The binder covered a small hydrophobic patch, edged by acidic residues, on the strands and loops of translation initiation factor IF-1 from Helicobacter acinonychis. All structures and binding outcomes here were predictions, with no measurements behind them.

Target sequence: MARDDVIEVDGKVIEALPNATFKVELDNKHVVLCRISGKMRMHYIRIALGDRVKLELTPYSLDRGRITFRYK

Starting minibinder, 83 residues: SYISPRQLARIVKVLVGKVPQYGASLFGILEEALLKRVRDRKLVREVERLLKEAEKAMKKSPKAARKVLKKILKAVKKAAKNE

Predicted starting complex, target first:
């Protein structure tokens, strides 16, 4: 079953950090600390500085998220 | 994908408690991420009006802004009951 409290949002990668961790800036300038999803890791999707991405947040913590898609 | 008024109410209920921590960033997330996925455009217009009120109230205090967010929650819950 899909999670009912997931917030999907788009942003831009503004910093690459160790261990497949990234800072993503949302359109409203809020910055989220993200890791790539297990699915993206399994498919060897690479994320670079400046990439546009889709990420998931929960309302319980808006500081951390999970990158689920890389836009071209 | 669209979110239902019930899903939106559950999310907003949590966000009410987060106003002191996130301030105006929270209002931007609600508008830019959540409202774009709501089919009921009348509800969207009402919530957008209340978000402008919340931004003004935040300049006074987080408590004032939280009261406005509770108004948003009531509006969303009303829409959820009507579906």
């Amino acid at each position: 079953m899909a999670r009912d409290d997931v917030i999907e949002v788009d942003g831009k990668v503004i910093e690459a950090l160790p261990n497949a961790t990234f800072k993503v800036e949302l359109d409203n300038k809020h910055v989220v600390l993200c890791r790539i999803s297990g699915k993206m890791r399994m498919h060897y999707i690479r994320i670079a500085l400046g990439d546009r991405v889709k990420l998931e947040l929960t309302p319980y913590s808006l500081d951390r998220g999970r990158i689920t898609f890389r836009y071209k | 994908s669209y979110i239902s008024p019930r899903q939106l109410a559950r999310i907003v209920k949590v966000l009410v408690g987060k106003v002191p921590q996130y301030g105006a960033s929270l209002f931007g997330i609600l508008e830019e991420a959540l409202l774009k996925r709501v089919r009921d455009r009348k509800l969207v217009r009402e919530v957008e009006r209340l978000l402008k009120e919340a931004e003004k109230a935040m300049k006074k205090s987080p408590k004032a802004a939280r009261k406005v967010l509770k108004k948003i929650l009531k509006a969303v819950k009303k829409a959820a009951k009507n579906e």

Target Ile7, Pro59 and Leu62 formed the middle of the patch, with target Asp4, Asn28, His30, Tyr60 and Asp63 around it. The binder's first two helices lay against this surface. A script chose each design's mutations and applied them to the parent sequence, the best design up to that point. Residues below belong to the binder unless marked as the target's.

## Design 1

Gln7→Ser, Val14→Trp and Ala33→His came first. Gln7 had grazed target Arg3 and Asp4, Val14 had rested on target Pro59 and Tyr60, and Ala33 on target Val9. Predicted affinity fell sharply, and the binder could not be placed reliably. Large rings may not have fitted where small side chains had sat.

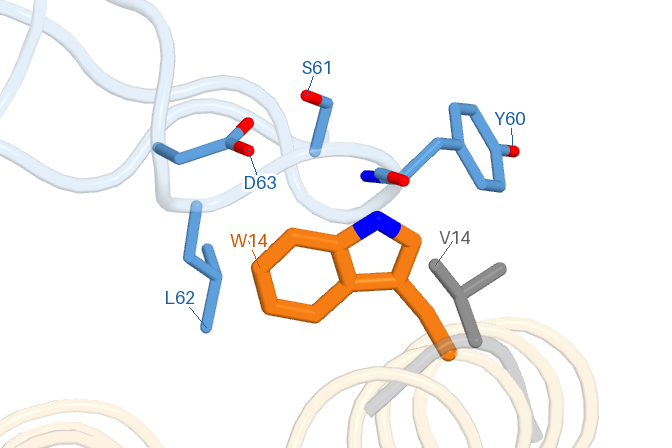
Val14→Trp near target Tyr60, Ser61, Leu62 and Asp63, with the old binder overlaid on the new pose (old side chain gray, new orange, target residues blue). The close-ups each come from a single predicted structure, whose polar contacts are dashed; some don't hold up in repeat predictions, and the text doesn't count them.

## Design 2

Arg10→Lys altered a salt bridge partner of target Asp4, Val14→Ile enlarged the residue on target Pro59 and Tyr60, and Gly28→Val replaced a glycine that brushed target Asn28. This design was predicted to bind worse. Lys10 and Ile14 kept the old contacts. Val28 pressed on target Asn28, while Ser25 lost its backbone hydrogen bond there and, like Tyr22, left target His30. The valine may have nudged its neighbours away.

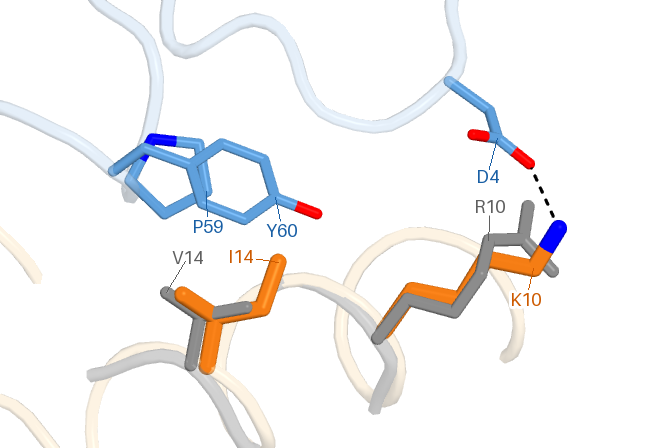
Val14→Ile and Arg10→Lys with target Asp4, Pro59 and Tyr60.

## Design 3

Ile11→Asn changed a residue nestled among target Asp5, Ile7 and Pro59. With it came Val14→Leu, over target Pro59 and Tyr60, and Arg37→Tyr, at a faint contact with target Glu8. The result was expected to be a much weaker binder, and no dependable complex emerged. A polar amide on the hydrophobic patch was a plausible cause, though not an isolated one.

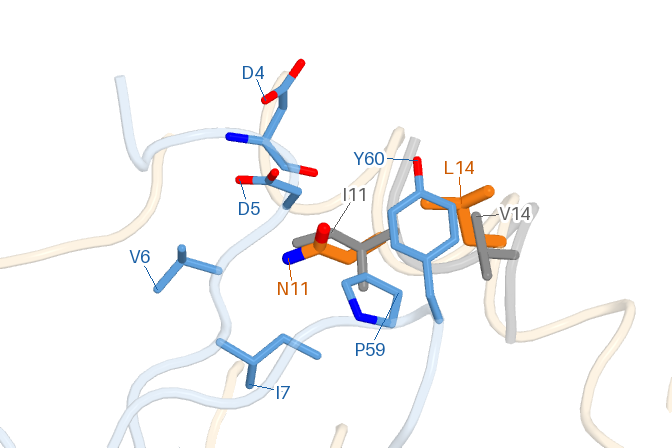
Ile11→Asn and Val14→Leu with target Asp4 through Ile7, Pro59 and Tyr60.

## Design 4

The mutations were Ser25→Lys, Arg37→Lys and Arg66→Phe. Ser25 had touched target His30 and made a backbone hydrogen bond to target Asn28, Arg37 had skimmed target Glu8, and Arg66 lay outside the interface. Computed binding went down. Lys25 kept the serine's contacts and Lys37 gained a salt bridge to target Glu8, but Tyr22 lost its hydrogen bond to the backbone of target Leu62, and Arg10 and Ile29 lost some packing. Those losses perhaps outweighed the new charge pair.

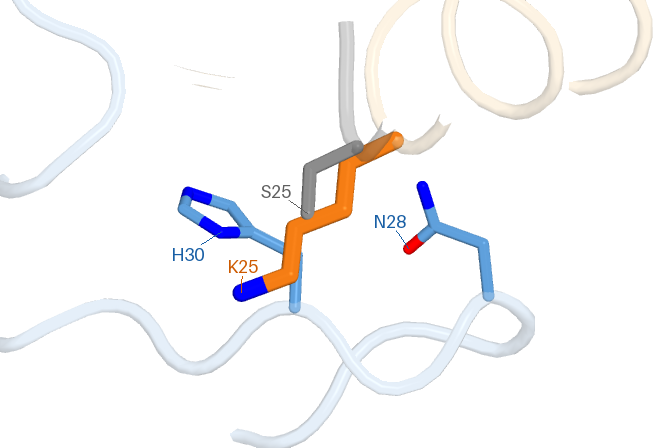
Ser25→Lys beside target Asn28 and His30.

## Design 5

Arg10→Lys, at target Asp4, and Val14→Ile, at target Pro59 and Tyr60, were joined by Arg66→Met, off the interface in helix 4. Predicted affinity rose, and this became the parent sequence. Lys10 and Ile14 preserved their predecessors' contacts, and Leu26 now reached target Leu62. Isoleucine may have filled its site better while keeping valine's branching near the backbone. Design 2 shared Lys10 and Ile14, so the difference lay in omitting Val28, adding Met66, or both.

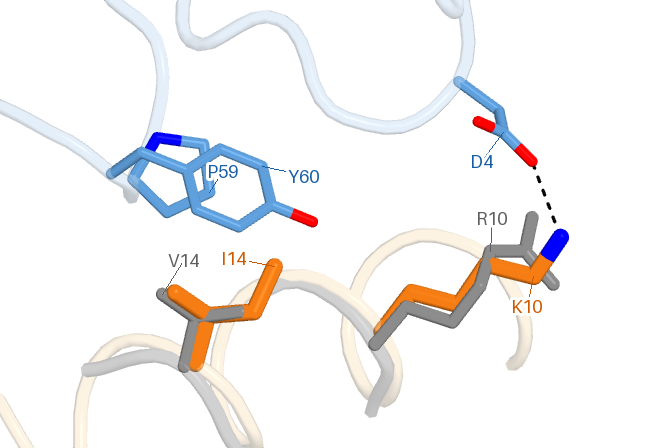
Val14→Ile and Arg10→Lys against target Asp4, Pro59 and Tyr60.

## Design 6

Helix 1 received Gln7→Lys, Ile14→Gln and Lys18→Trp. Gln7 had leaned on target Asp4 and Ile14 on target Pro59 and Tyr60, while Lys18 had lain along that tyrosine and hydrogen-bonded to its backbone. The design was far inferior by the score, with no trustworthy placement. It probably suffered from making position 14 polar while removing the lysine's flexible hydrogen bond donor.

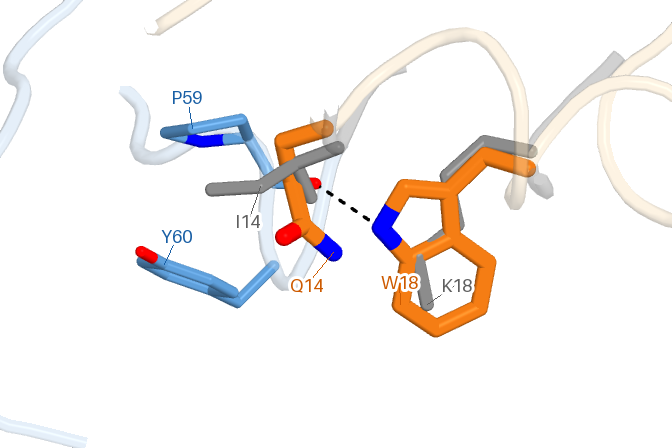
Ile14→Gln and Lys18→Trp with target Pro59 and Tyr60.

## Design 7

Gly28→Val, at the light contact with target Asn28, accompanied Arg41→Gln, Glu48→Lys and Lys70→Gln, all outside the interface. A weaker binder was expected. Val28 again met target Asn28, while Gln7, Ile11 and Leu26 came off target Asp4, Ile7 and Leu62, respectively. As in design 2, bulk at this edge may have disturbed the fit, although the other mutations could have contributed.

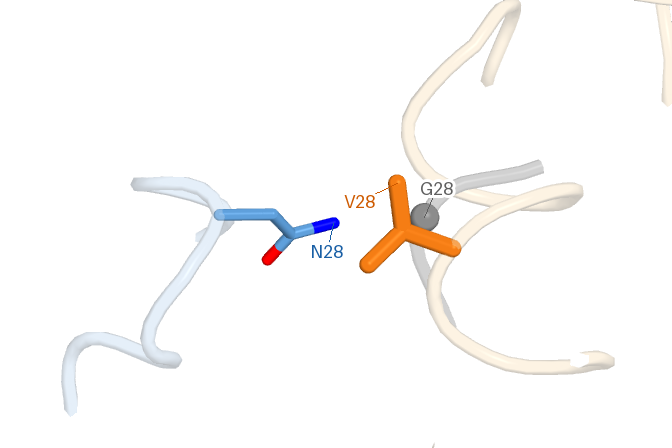
Gly28→Val next to target Asn28.

## Design 8

This design combined Gln7→Arg, Ile11→Arg, Ile14→Pro and Met58→Leu. Gln7 had touched target Asp4, the isoleucines together had covered target Asp5, Ile7, Pro59 and Tyr60, and Met58 had no lasting target partner. Computed binding went down steeply, leaving the binder's position uncertain. Proline likely distorted helix 1, and arginine would have brought charge onto the hydrophobic patch.

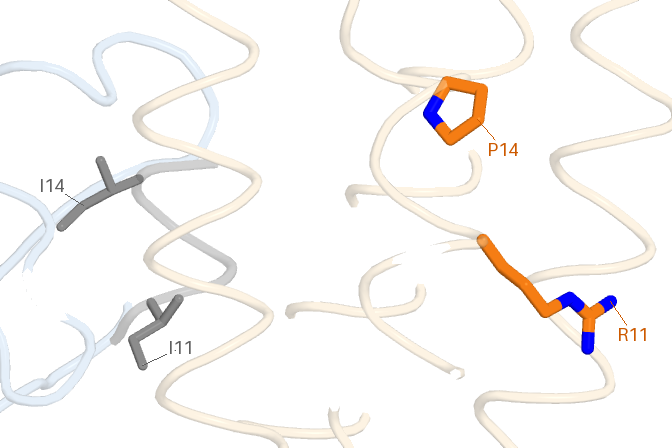
Ile11→Arg and Ile14→Pro, with the old binder overlaid on the new pose and no target residue near enough to draw.

## Design 9

Glu48→Lys, Ala54→Leu and Glu55→Lys changed helix 3 residues that had not engaged the target. The design was predicted to bind better and became the parent sequence. The new residues also stayed clear, but the binder shifted. Leu15 gained target Ile7, Lys18 target Leu62, and Leu26 target His30. Meanwhile Lys10 lost its salt bridge, Ile11 left target Ile7, and Tyr22 lost its bond to the target backbone. Added positive charge may have suited the acidic site, or Leu54 may have adjusted how the helices fitted together.

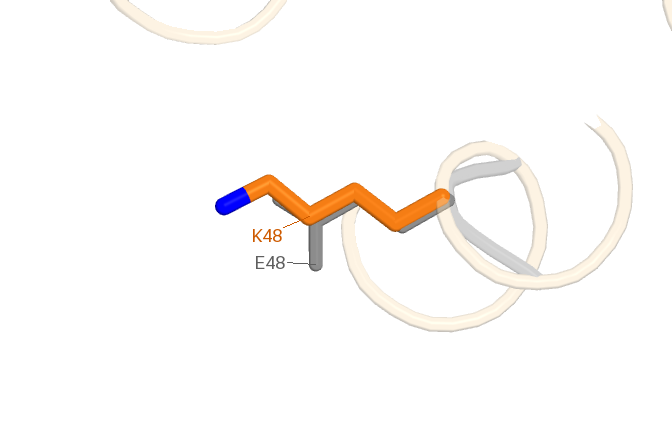
Glu48→Lys, with the old binder overlaid on the new pose and no target residue within drawing range.

## Design 10

Arg6→Lys, Gly28→Val, Glu32→Lys and Asp40→Asn all replaced residues without persistent target contacts in the shifted arrangement. Predicted affinity was essentially unchanged, so the parent sequence stayed. None of the replacements engaged the target, though Leu26 slipped off target Leu62. Val28 was perhaps tolerated because it no longer met target Asn28.

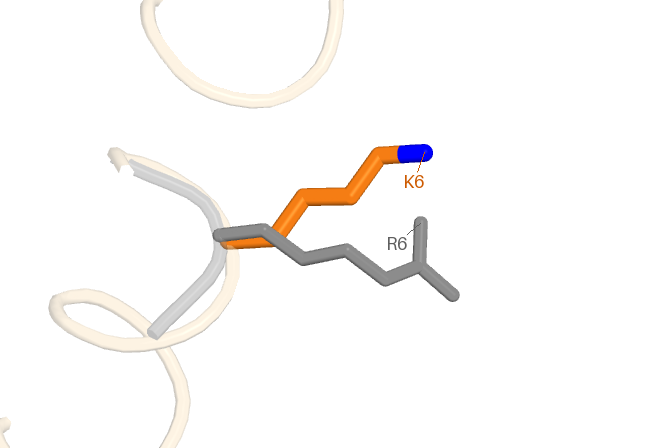
Arg6→Lys, with no target residue close enough to show.

## Design 11

Arg41→Gln, Leu69→Ile and Lys70→Gln fell in helices 3 and 4, at positions off the interface. This design was predicted to bind far worse. The mutated residues remained out of contact, yet Leu15 lost target Ile7, Pro59 and Leu62, and Glu32 approached the like-charged target Asp27. Gains by Gln7 and Ile29 apparently did not compensate. The contacts did not reveal how these mutations caused the rearrangement.

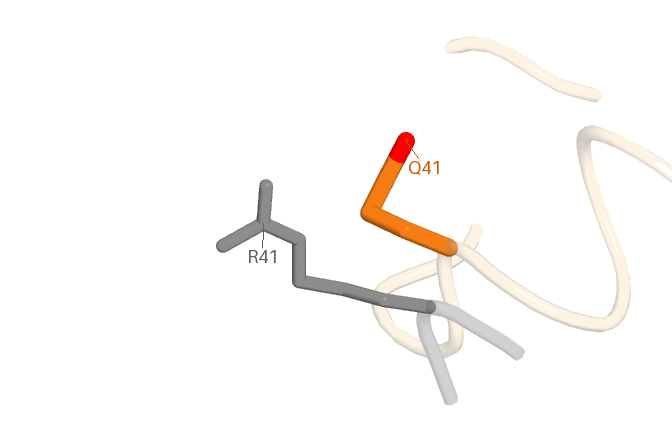
Arg41→Gln, with no target residue in drawing range.

## Design 12

Gln7→Arg and Ile14→Thr altered the contacts with target Asp4 and with target Pro59 and Tyr60, respectively, while Pro20→Lys changed a residue with no regular target partner. The design was inferior by the score. Arg7 only brushed target Asp4 and Tyr60, and Thr14 kept the isoleucine's partners. Phe27 and Arg37 gained contacts, but Leu15 left target Ile7 and Leu26 left target Leu62. Threonine branches like valine, so its polarity may have been a drawback.

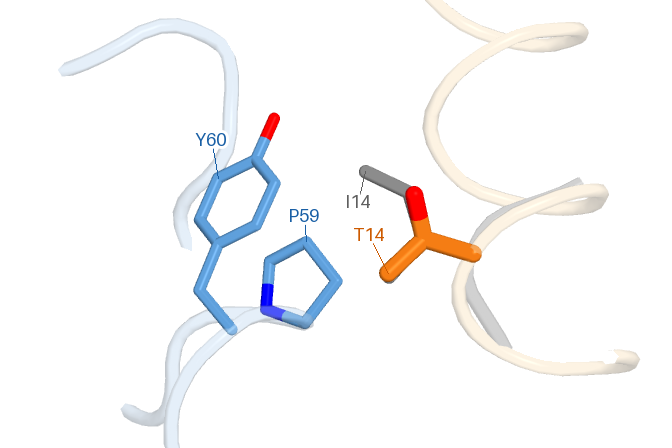
Ile14→Thr over target Pro59 and Tyr60.

## Design 13

Next came Ile14→Leu, Tyr22→Asn and Ser25→Tyr. Ile14 had sat on target Pro59 and Tyr60, and Ser25 had just reached target Asn28. Tyr22 had spanned target His30, Leu62 and Asp63, hydrogen-bonding to the aspartate. Predicted affinity fell a long way, and no convincing bound arrangement was found. Asparagine was probably too short to do the tyrosine's work. Leu14 had also appeared in design 3, so its shape remained a suspect too.

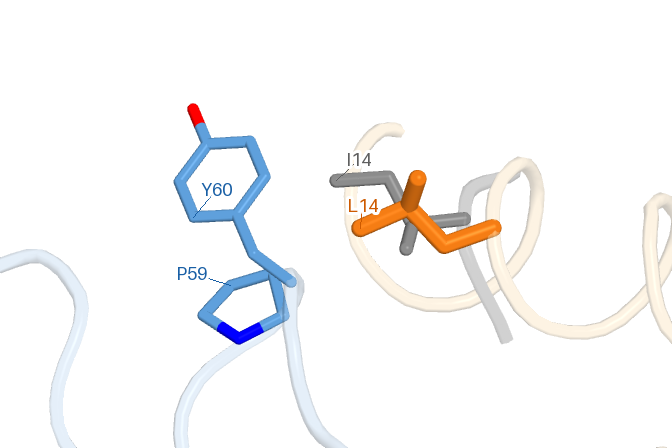
Ile14→Leu with target Pro59 and Tyr60, the old binder overlaid on the new pose.

## Design 14

Ile11→Leu changed the residue on target Asp5 and Pro59, Ser25→Lys the one grazing target Asn28, and Leu26→Ile the one on target His30 and Leu62. The outcome was a much weaker expected binder. Leu11 kept its partners, Lys25 made a backbone hydrogen bond to target Asn28, and Lys10 regained its salt bridge. However, Ile26 lacked the contact with target His30, and Leu15 lost target Ile7 and Pro59. Altered branching may have unsettled the central packing more than polar gains could repay.

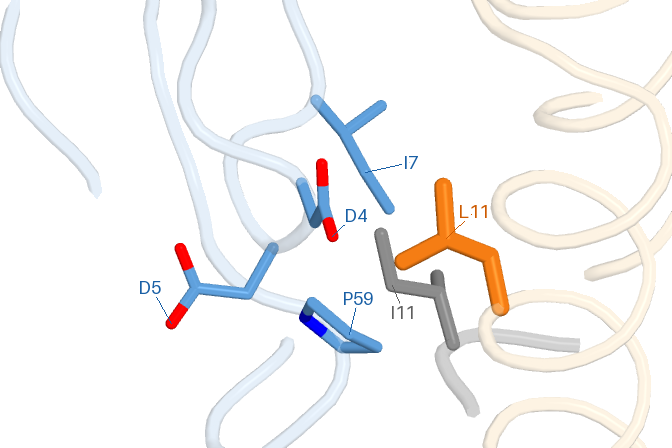
Ile11→Leu among target Asp4, Asp5, Ile7 and Pro59.

## Design 15

Pro5→Val, Gly28→Val, Asp40→Asn and Leu69→Ile replaced residues with no sustained hold on the target. Computed binding went up, and all four were carried forward. The contacts did not change and offered no explanation. Replacing proline and glycine within helices might have steadied the fold. Ile69 was evidently tolerable here, which cast suspicion on Gln41 and Gln70, shared by designs 7 and 11.

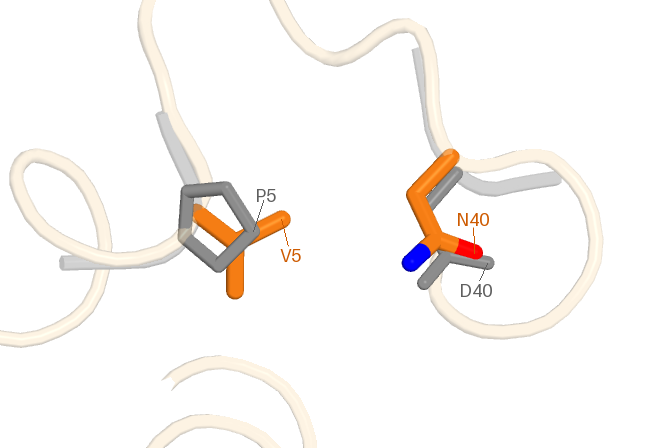
Pro5→Val and Asp40→Asn, with no target residue near enough to show.

## What the target favored

Design 15, which also carried the mutations of designs 5 and 9, was the best overall. It was predicted to bind far better than the start, with a confidently modelled interface.

Final sequence: SYISVRQLAKIVKILVGKVPQYGASLFVILEEALLKRVRNRKLVREVKRLLKELKKAMKKSPKAAMKVIKKILKAVKKAAKNE

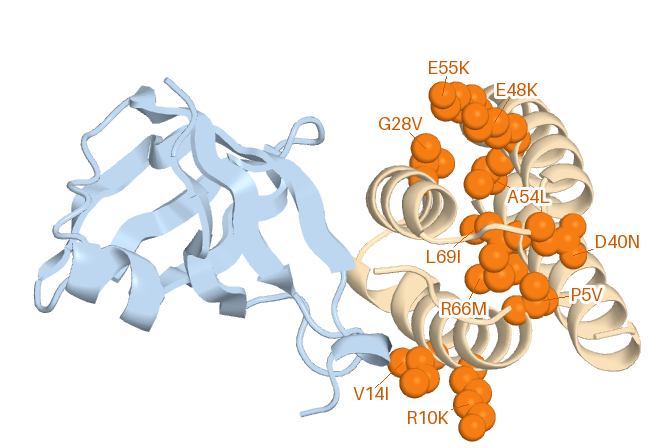
The final complex, with the target pale blue, the binder pale orange and side chains that differ from the start as orange spheres.

The predictions favored an aliphatic centre: Ile11 and Ile14 on target Pro59, and leucines 15, 26, 30 and 34 together covering target Ile7 and Leu62. Position 14, also against target Tyr60, did best with isoleucine or valine, though it was never mutated alone.

Around that centre, they favored hydrogen-bonding side chains of suitable reach. Long Lys18 bonded to the backbone of target Tyr60, and Arg37 to that of target Arg3 and Val6. Small Ser25 bonded to target Asn28, while aromatic Tyr22 covered target His30 and Leu62 and bonded to target Asp63. Ile3 and Gln7 rested on target Asp4, where a salt bridge appeared dispensable.

The predictions disfavored combinations that put polar residues, proline or large rings in the centre, altered its branching, replaced Lys18 or Tyr22, or crowded target Asn28. Every gain in computed binding kept the central chemistry and included mutations outside the interface, possibly acting through the fold or through a more positive charge.